User: My target is a VapC family toxin from a type II toxin-antitoxin system in Nostocaceae.

Target sequence: MVILKFYNALKLSVGSSNIFITTVTLEEQLKGRLASISKCAIKPELLAVAHRNLRITQIYFCSMNLLEFDDAAYNSYQRLRQQKIQVGTQDLRIAAIALAKRAIVVTRNQKDFSKVPNLCLEYWTIDGYS

Starting minibinder: MVMNRAIERFIRRYRRLRRRRGRGYRISAAELRRIGREELEEAAREEGKEELIEAPEDFWDMFFDLLAAAVREVERQ

Modelled complex:
């Protein structure tokens, strides 16, 4: 899961308005839910659970602030591609959104995102706080 | 709006804990998860989105990651 946030230089407050998820992340989650539904098509009890998980995903993303892959992100993405950075296409698109918006990427997967030049990173693991 | 409400509830509670426990307090991962779950469940009940309470663990992990980002920001203040 990759979260984007903006650093508040004035430090007036921390709030949910500074925390974003990308539509690239939404796409990845929806693909997973649809794949689960497809795999469970002949098992009615598992299919009901898979559909419920799709509903929960819809609720989650409808209640979050989303950043989209706009023209500025596309331009940033093309510059990153020309550098032949060895990360997955979806991670590179997320990085491009963050660079275009000057956002900080918060992720547990620093290994892949650290390959992107000039990207501001923060990371957190469930087992470690700091 | 349910996720935003839960994050705001958590931020307020975390600030109270820092004031009460003083300098040097560091929230543990277990405490973050416990408090985070309590605040999302309450926000879900308030907003009529109780389906979130029975969410799979990968959903909860996403929410806890959001709270960790919020903790880092509060600590910078």
């Amino acid at each position: 899961m990759v979260i984007l946030k903006f650093y508040n230089a004035l430090k007036l407050s921390v709030g949910s308005s500074n925390i974003f998820i990308t539509t690239v992340t939404l796409e990845e989650q929806l693909k997973g839910r649809l794949a689960s539904i497809s795999k469970c098509a002949i098992k009615p009890e598992l299919l009901a659970v898979a559909h419920r998980n799709l509903r929960i995903t819809q609720i989650y993303f409808c209640s979050m602030n989303l950043l989209e892959f706009d023209d500025a992100a596309y331009n940033s993405y093309q510059r990153l591609r020309q550098q032949k950075i060895q990360v997955g296409t979806q991670d590179l698109r997320i990085a491009a959104i963050a660079l275009a918006k000057r956002a900080i990427v918060v992720t547990r997967n620093q290994k892949d995102f650290s390959k992107v030049p000039n990207l501001c990173l923060e990371y957190w693991t469930i087992d470690g706080y700091s | 709006m349910v996720m935003n409400r839960a994050i705001e509830r958590f931020i307020r509670r975390y600030r109270r804990l820092r004031r009460r426990r003083g300098r040097g307090y560091r929230i543990s991962a277990a405490e973050l998860r416990r408090i985070g779950r309590e605040e999302l469940e309450e926000a879900a009940r308030e907003e009529g989105k109780e389906e979130l309470i029975e969410a799979p663990e990968d959903f909860w992990d996403m929410f806890f990651d959001l709270l960790a980002a919020a903790v880092r920001e509060v600590e910078r203040q």

Where does the binder sit?

Expert: Its first helix lies against the target's loop at Val14 to Ser16, its middle meets target Ile56 and Ile59, and its fourth helix crosses target Tyr60, Ile3 and Trp124. All structures and outcomes here are computed predictions, unconfirmed by experiment.

User: Binder Gln77 touches target Val14. Is serine in its place tolerated without loss of affinity?

Expert: Yes, predicted affinity is about unchanged. Serine makes no lasting contact, suggesting the terminal one is dispensable. The parent sequence, which takes up only improvements, stays.

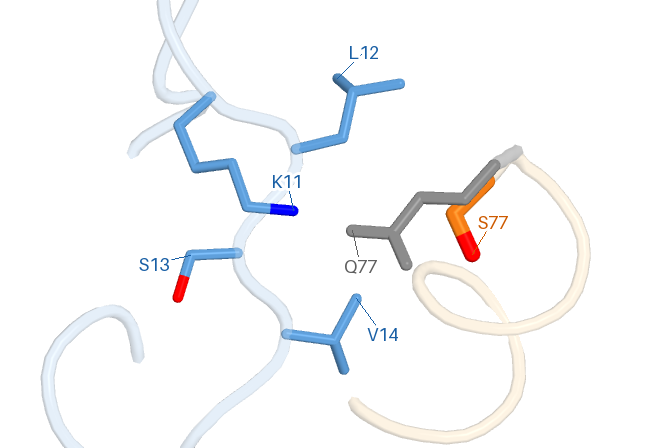
Serine in place of Gln77 near target Leu12 and Val14, with the old side chain gray, the new orange and target residues blue. In every panel, a dashed line is a polar contact in that particular model; some don't hold up in repeat predictions, and the text doesn't count them.

User: Binder Glu8 hydrogen-bonds to target Ser16. Verdict on valine in its place?

Expert: Neutral, as modelled. Those bonds and some neighboring packing disappear, so the contacts don't explain the tolerance.

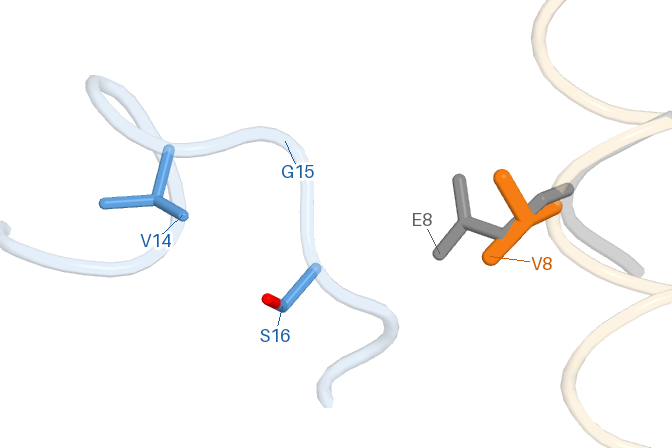
Valine in place of Glu8, near target Gly15 and Ser16.

User: Binder Asn4 rests against target Ser16. With leucine in its place, would binding suffer?

Expert: No, it is predicted to improve. Leucine keeps that contact and adds target Met64 and Asn65, probably burying more nonpolar surface against the methionine. Leu4 joins the parent sequence.

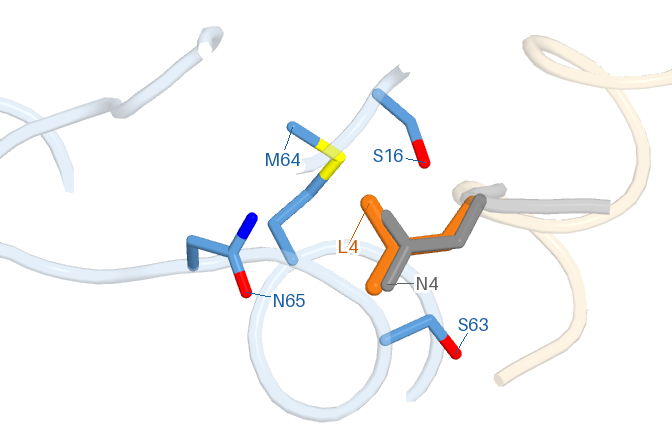
Leucine in place of Asn4, near target Ser16, Met64 and Asn65.

User: How would binding shift with tyrosine in place of Leu32, which touches target Ile126?

Expert: Hardly any shift is expected. Tyrosine meets the same residue, and its ring and hydroxyl find no new partner.

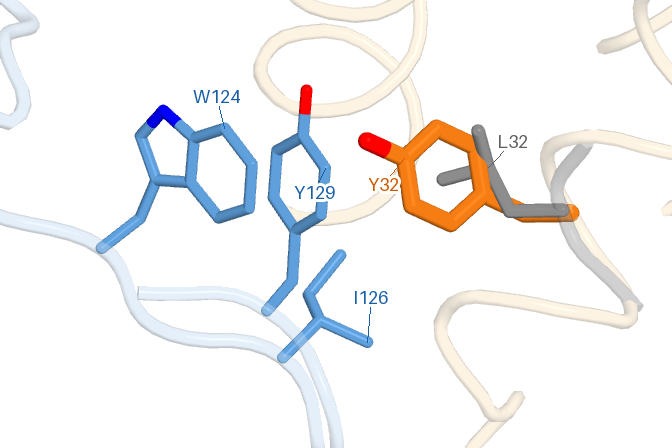
Tyrosine in place of Leu32, near target Trp124, Ile126 and Tyr129.

User: Binder Ile27 grazes target Ile126. Tell me if threonine in its place compromises binding.

Expert: No, predicted binding is intact. Threonine settles against that isoleucine, but contacts lost elsewhere may offset the gain.

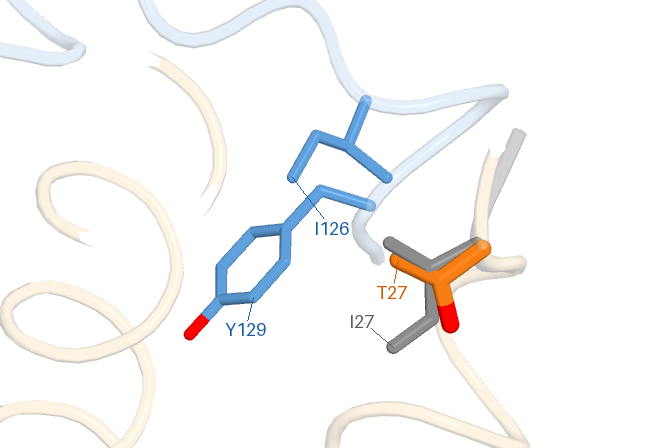
Threonine in place of Ile27, near target Ile126 and Tyr129.

User: Binder Leu66 nestles among target Met1, Ile3, Tyr60 and Met64. Would isoleucine in its place make a stronger or weaker binder?

Expert: Neither; the predictions are comparable. Isoleucine trades target Tyr60 for Ile19, and its similar size and greasiness probably suit this hydrophobic patch equally well.

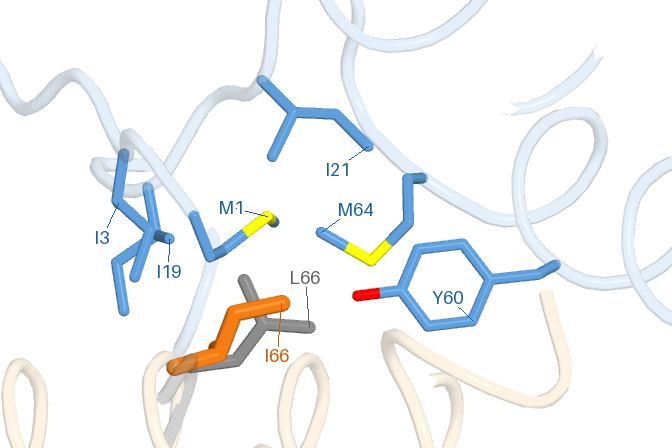
Isoleucine in place of Leu66, near target Ile3, Ile19, Tyr60 and Met64.

User: In that same patch, is phenylalanine in place of Leu66 tolerated?

Expert: No, predicted affinity falls. The ring touches target Ile3, Ile19, Ile21 and Met64, while binder Leu4 and Glu8 lose contacts. Its bulk may nudge the first helix out of position. Leu66 stays.

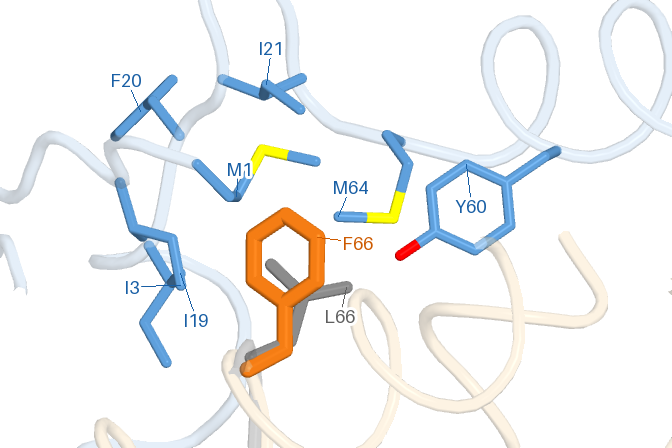
Phenylalanine in place of Leu66, near target Ile3, Ile19, Ile21 and Met64.

User: Verdict on leucine in place of Pro56, a loop residue lying against target Asn53?

Expert: Strongly detrimental in the prediction. This design has no reliable placement on the target, so its contacts can't be read. Proline's rigidity may shape the loop leading into the fourth helix. Pro56 stays.

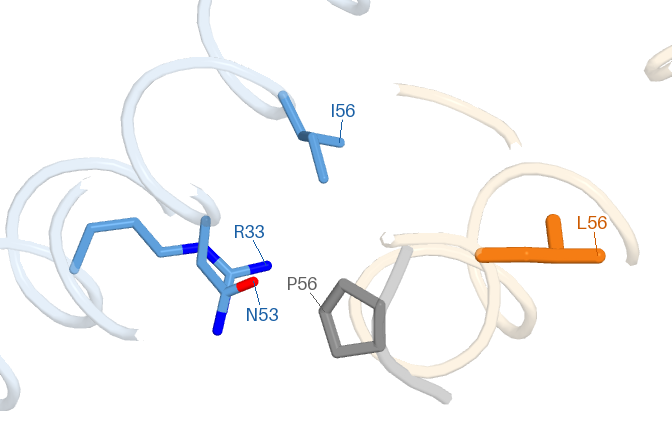
Leucine in place of Pro56, overlaid on the parent's pose near target Arg33, Asn53 and Ile56.

User: Binder Ala70 only brushes target Ile19. With phenylalanine in its place, would binding suffer?

Expert: No, it is expected to hold steady. The ring lies against that isoleucine, but binder Met3 and Leu4 lose touch with target Met64, possibly cancelling the benefit.

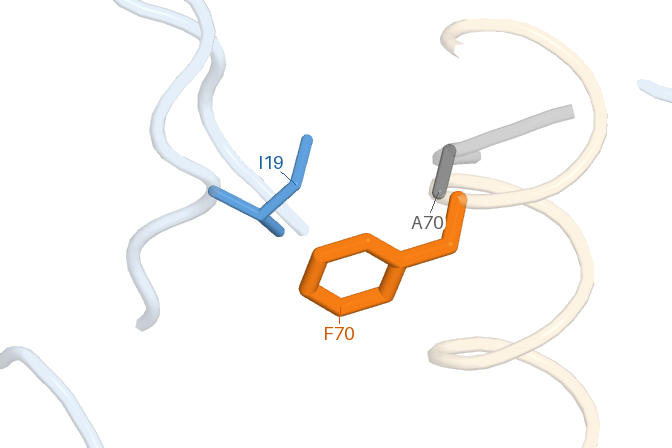
Phenylalanine in place of Ala70, near target Ile19.

User: How would binding shift with valine in place of Ala69, which contacts target Ile3 from the fourth helix?

Expert: It is predicted to strengthen. Valine reaches target Ile3, Ile19, Val106 and Trp124, apparently filling a hydrophobic hollow that alanine leaves partly empty. Val69 enters the parent sequence.

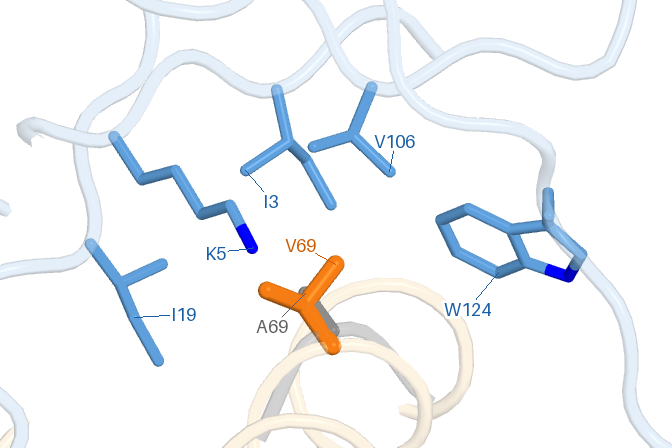
Valine in place of Ala69, near target Ile3, Ile19, Val106 and Trp124.

User: Binder Leu66 still touches target Met1, Ile3, Tyr60 and Met64. Tell me if valine in its place compromises binding.

Expert: No, modelled binding holds. The smaller side chain retains target Ile3 and Met64, which seems sufficient.

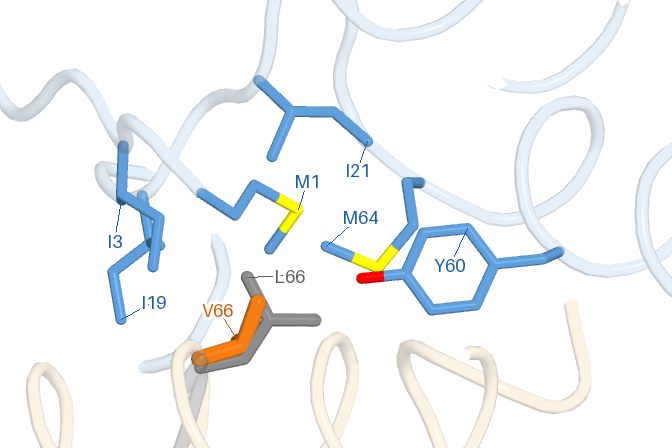
Valine in place of Leu66, near target Met1, Ile3, Tyr60 and Met64.

User: Binder Glu8 now lies against target Gly15 and Ser16, hydrogen-bonding to the serine. Stronger or weaker with aspartate in its place?

Expert: Stronger, by prediction. Aspartate gives up the packing but keeps the bonds to the serine's backbone and side chain, while binder Leu32 picks up target Tyr129. A shorter side chain may sacrifice less freedom to form the same bonds. The parent sequence takes Asp8.

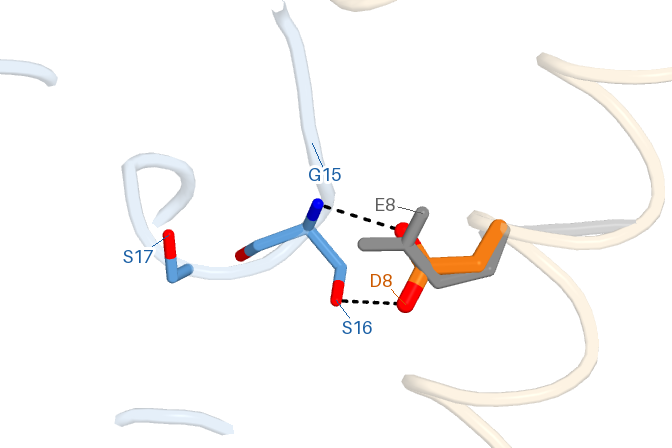
Aspartate in place of Glu8, near target Gly15, Ser16 and Ser17.

User: Binder Arg26, in a loop, has no stable target partner. Is alanine in its place tolerated?

Expert: Yes, with similar computed affinity. Alanine has no partner either, so the long charged side chain seems unnecessary to the interface.

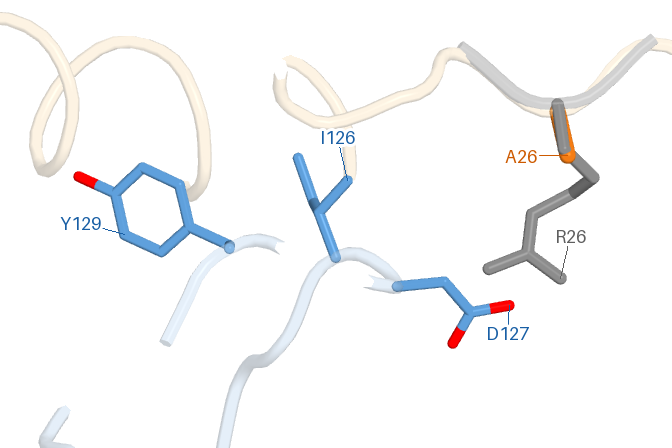
Alanine in place of Arg26, near target Ile126, Asp127 and Tyr129.

User: Verdict on proline in place of the binder's Met1, which touches target Ser63?

Expert: Predicted to be neutral. Proline keeps that contact, and the chain's tip probably accommodates its restricted backbone easily.

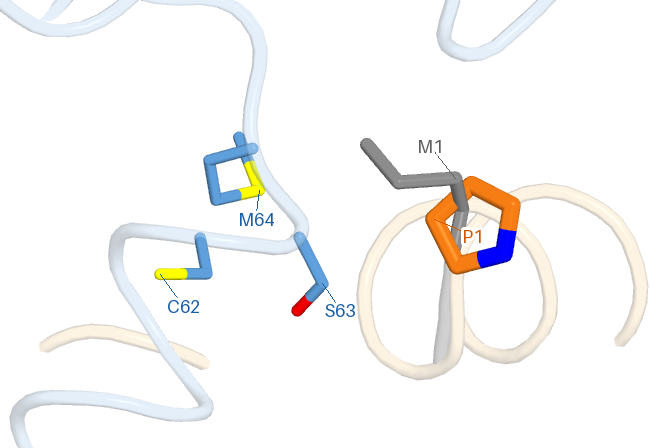
Proline in place of binder Met1, near target Cys62, Ser63 and Met64.

User: Would binding suffer with serine in place of Gly24, a loop residue without consistent target contact?

Expert: No, it holds steady in the prediction. Serine likewise engages nothing, probably because the target is out of reach.

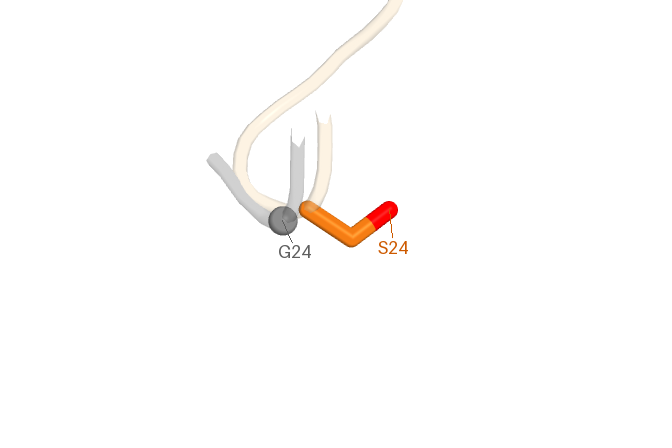
Serine in place of Gly24, with no target residue close enough to show.

User: Binder Ser28 also lacks a regular partner. How would binding shift with threonine in its place?

Expert: No real shift is predicted. Threonine skims target Ile126 and Asp127, presumably too lightly to matter.

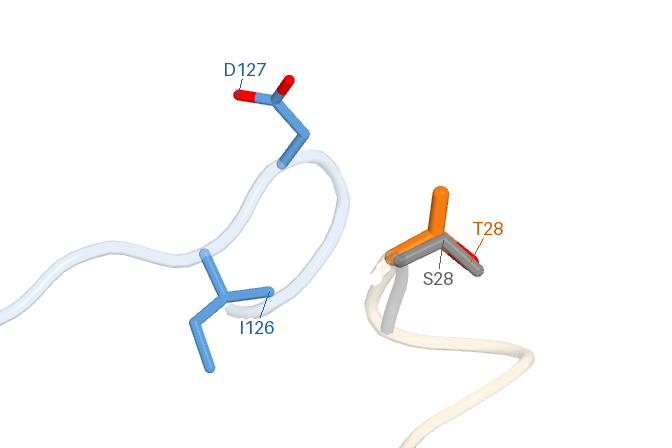
Threonine in place of Ser28, near target Ile126 and Asp127.

User: Binder Asp8 hydrogen-bonds to target Ser16. Tell me if phenylalanine in its place compromises binding.

Expert: Yes, predicted binding is badly compromised. The ring finds no stable contact, and binder Leu4 loses target Asn65. Valine also drops the hydrogen bonds, yet is neutral in the starting design, so bulk beside this target loop probably contributes. Asp8 stays.

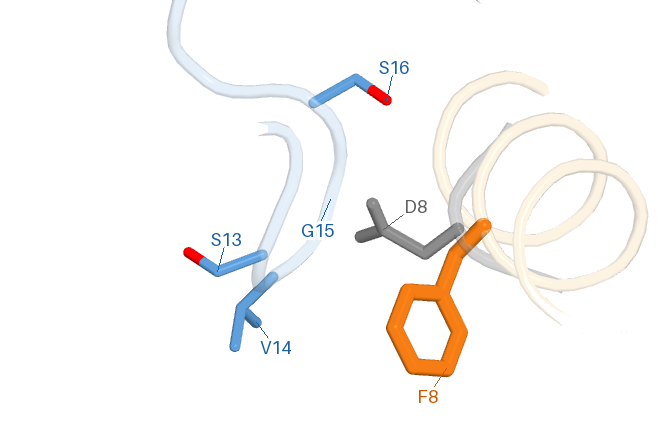
Phenylalanine in place of Asp8, near target Val14, Gly15 and Ser16.

User: With Asp8 present, binder Leu66 keeps its partners, target Met1, Ile3, Tyr60 and Met64. Would valine in its place now be stronger or weaker?

Expert: Neither; expected binding is comparable. Valine again holds target Ile3 and Met64, suggesting leucine's extra reach is optional.

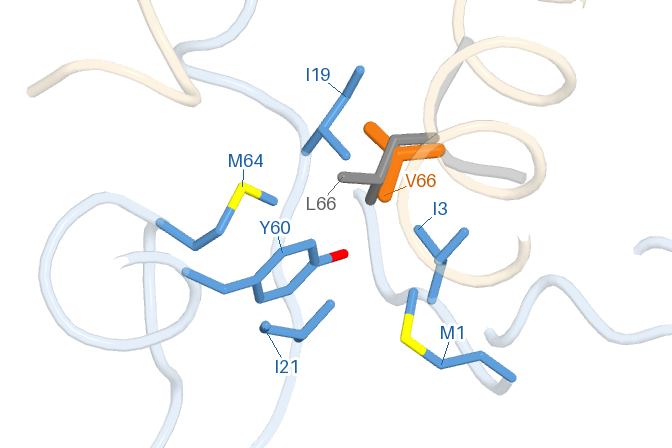
Valine in place of Leu66, near target Ile3, Ile19, Tyr60 and Met64.

User: Is glutamine tolerated in place of Glu75, which just grazes target Tyr129?

Expert: Yes, predicted affinity stays about level. Glutamine has no persistent contact, so neither the charge nor that light touch appears important.

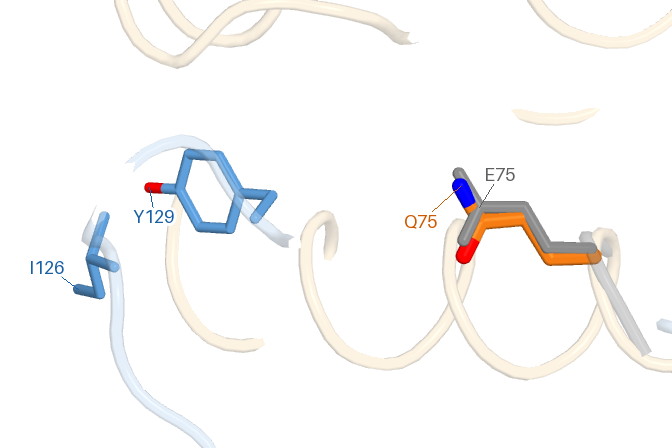
Glutamine in place of Glu75, near target Ile126 and Tyr129.

User: Which design is best overall?

Expert: The one with leucine in place of Asn4, aspartate in place of Glu8 and valine in place of Ala69. It is predicted to bind far better than the start, with a confidently modelled interface.

Its sequence: MVMLRAIDRFIRRYRRLRRRRGRGYRISAAELRRIGREELEEAAREEGKEELIEAPEDFWDMFFDLLAVAVREVERQ

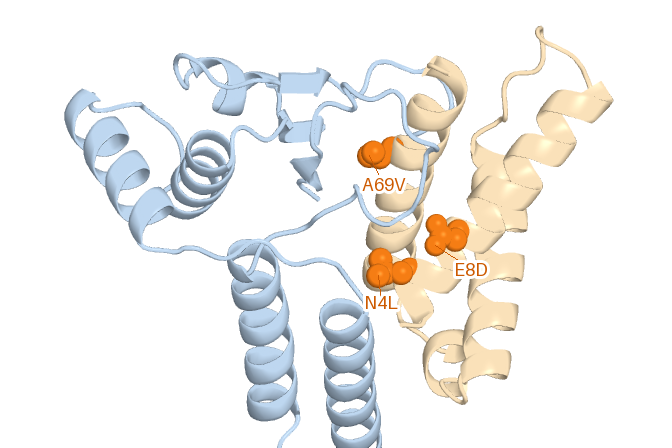
The final complex, target pale blue and binder pale orange, with the changed side chains Leu4, Asp8 and Val69 as orange spheres.

User: What does this target want from a binder?

Expert: The predictions favor moderately sized aliphatic side chains on its hydrophobic surface: binder Leu4 against target Met64, binder Val69 among target Ile3, Val106 and Trp124, and leucine, isoleucine or valine at binder position 66. Beside target Ser16 they favor a short hydrogen-bond acceptor, aspartate, at binder position 8.

The modelled interface also sets binder Phe59 and Met62 against target Tyr60, with salt bridges from binder Asp58, Asp65 and Glu73 to target Arg33, Arg108 and Lys5 respectively, though no change tests these. The binder's ends and its loop around positions 24 to 28 appear permissive.

The predictions argue against phenylalanine at binder position 66 and especially at position 8, and for keeping the binder's loop proline, Pro56.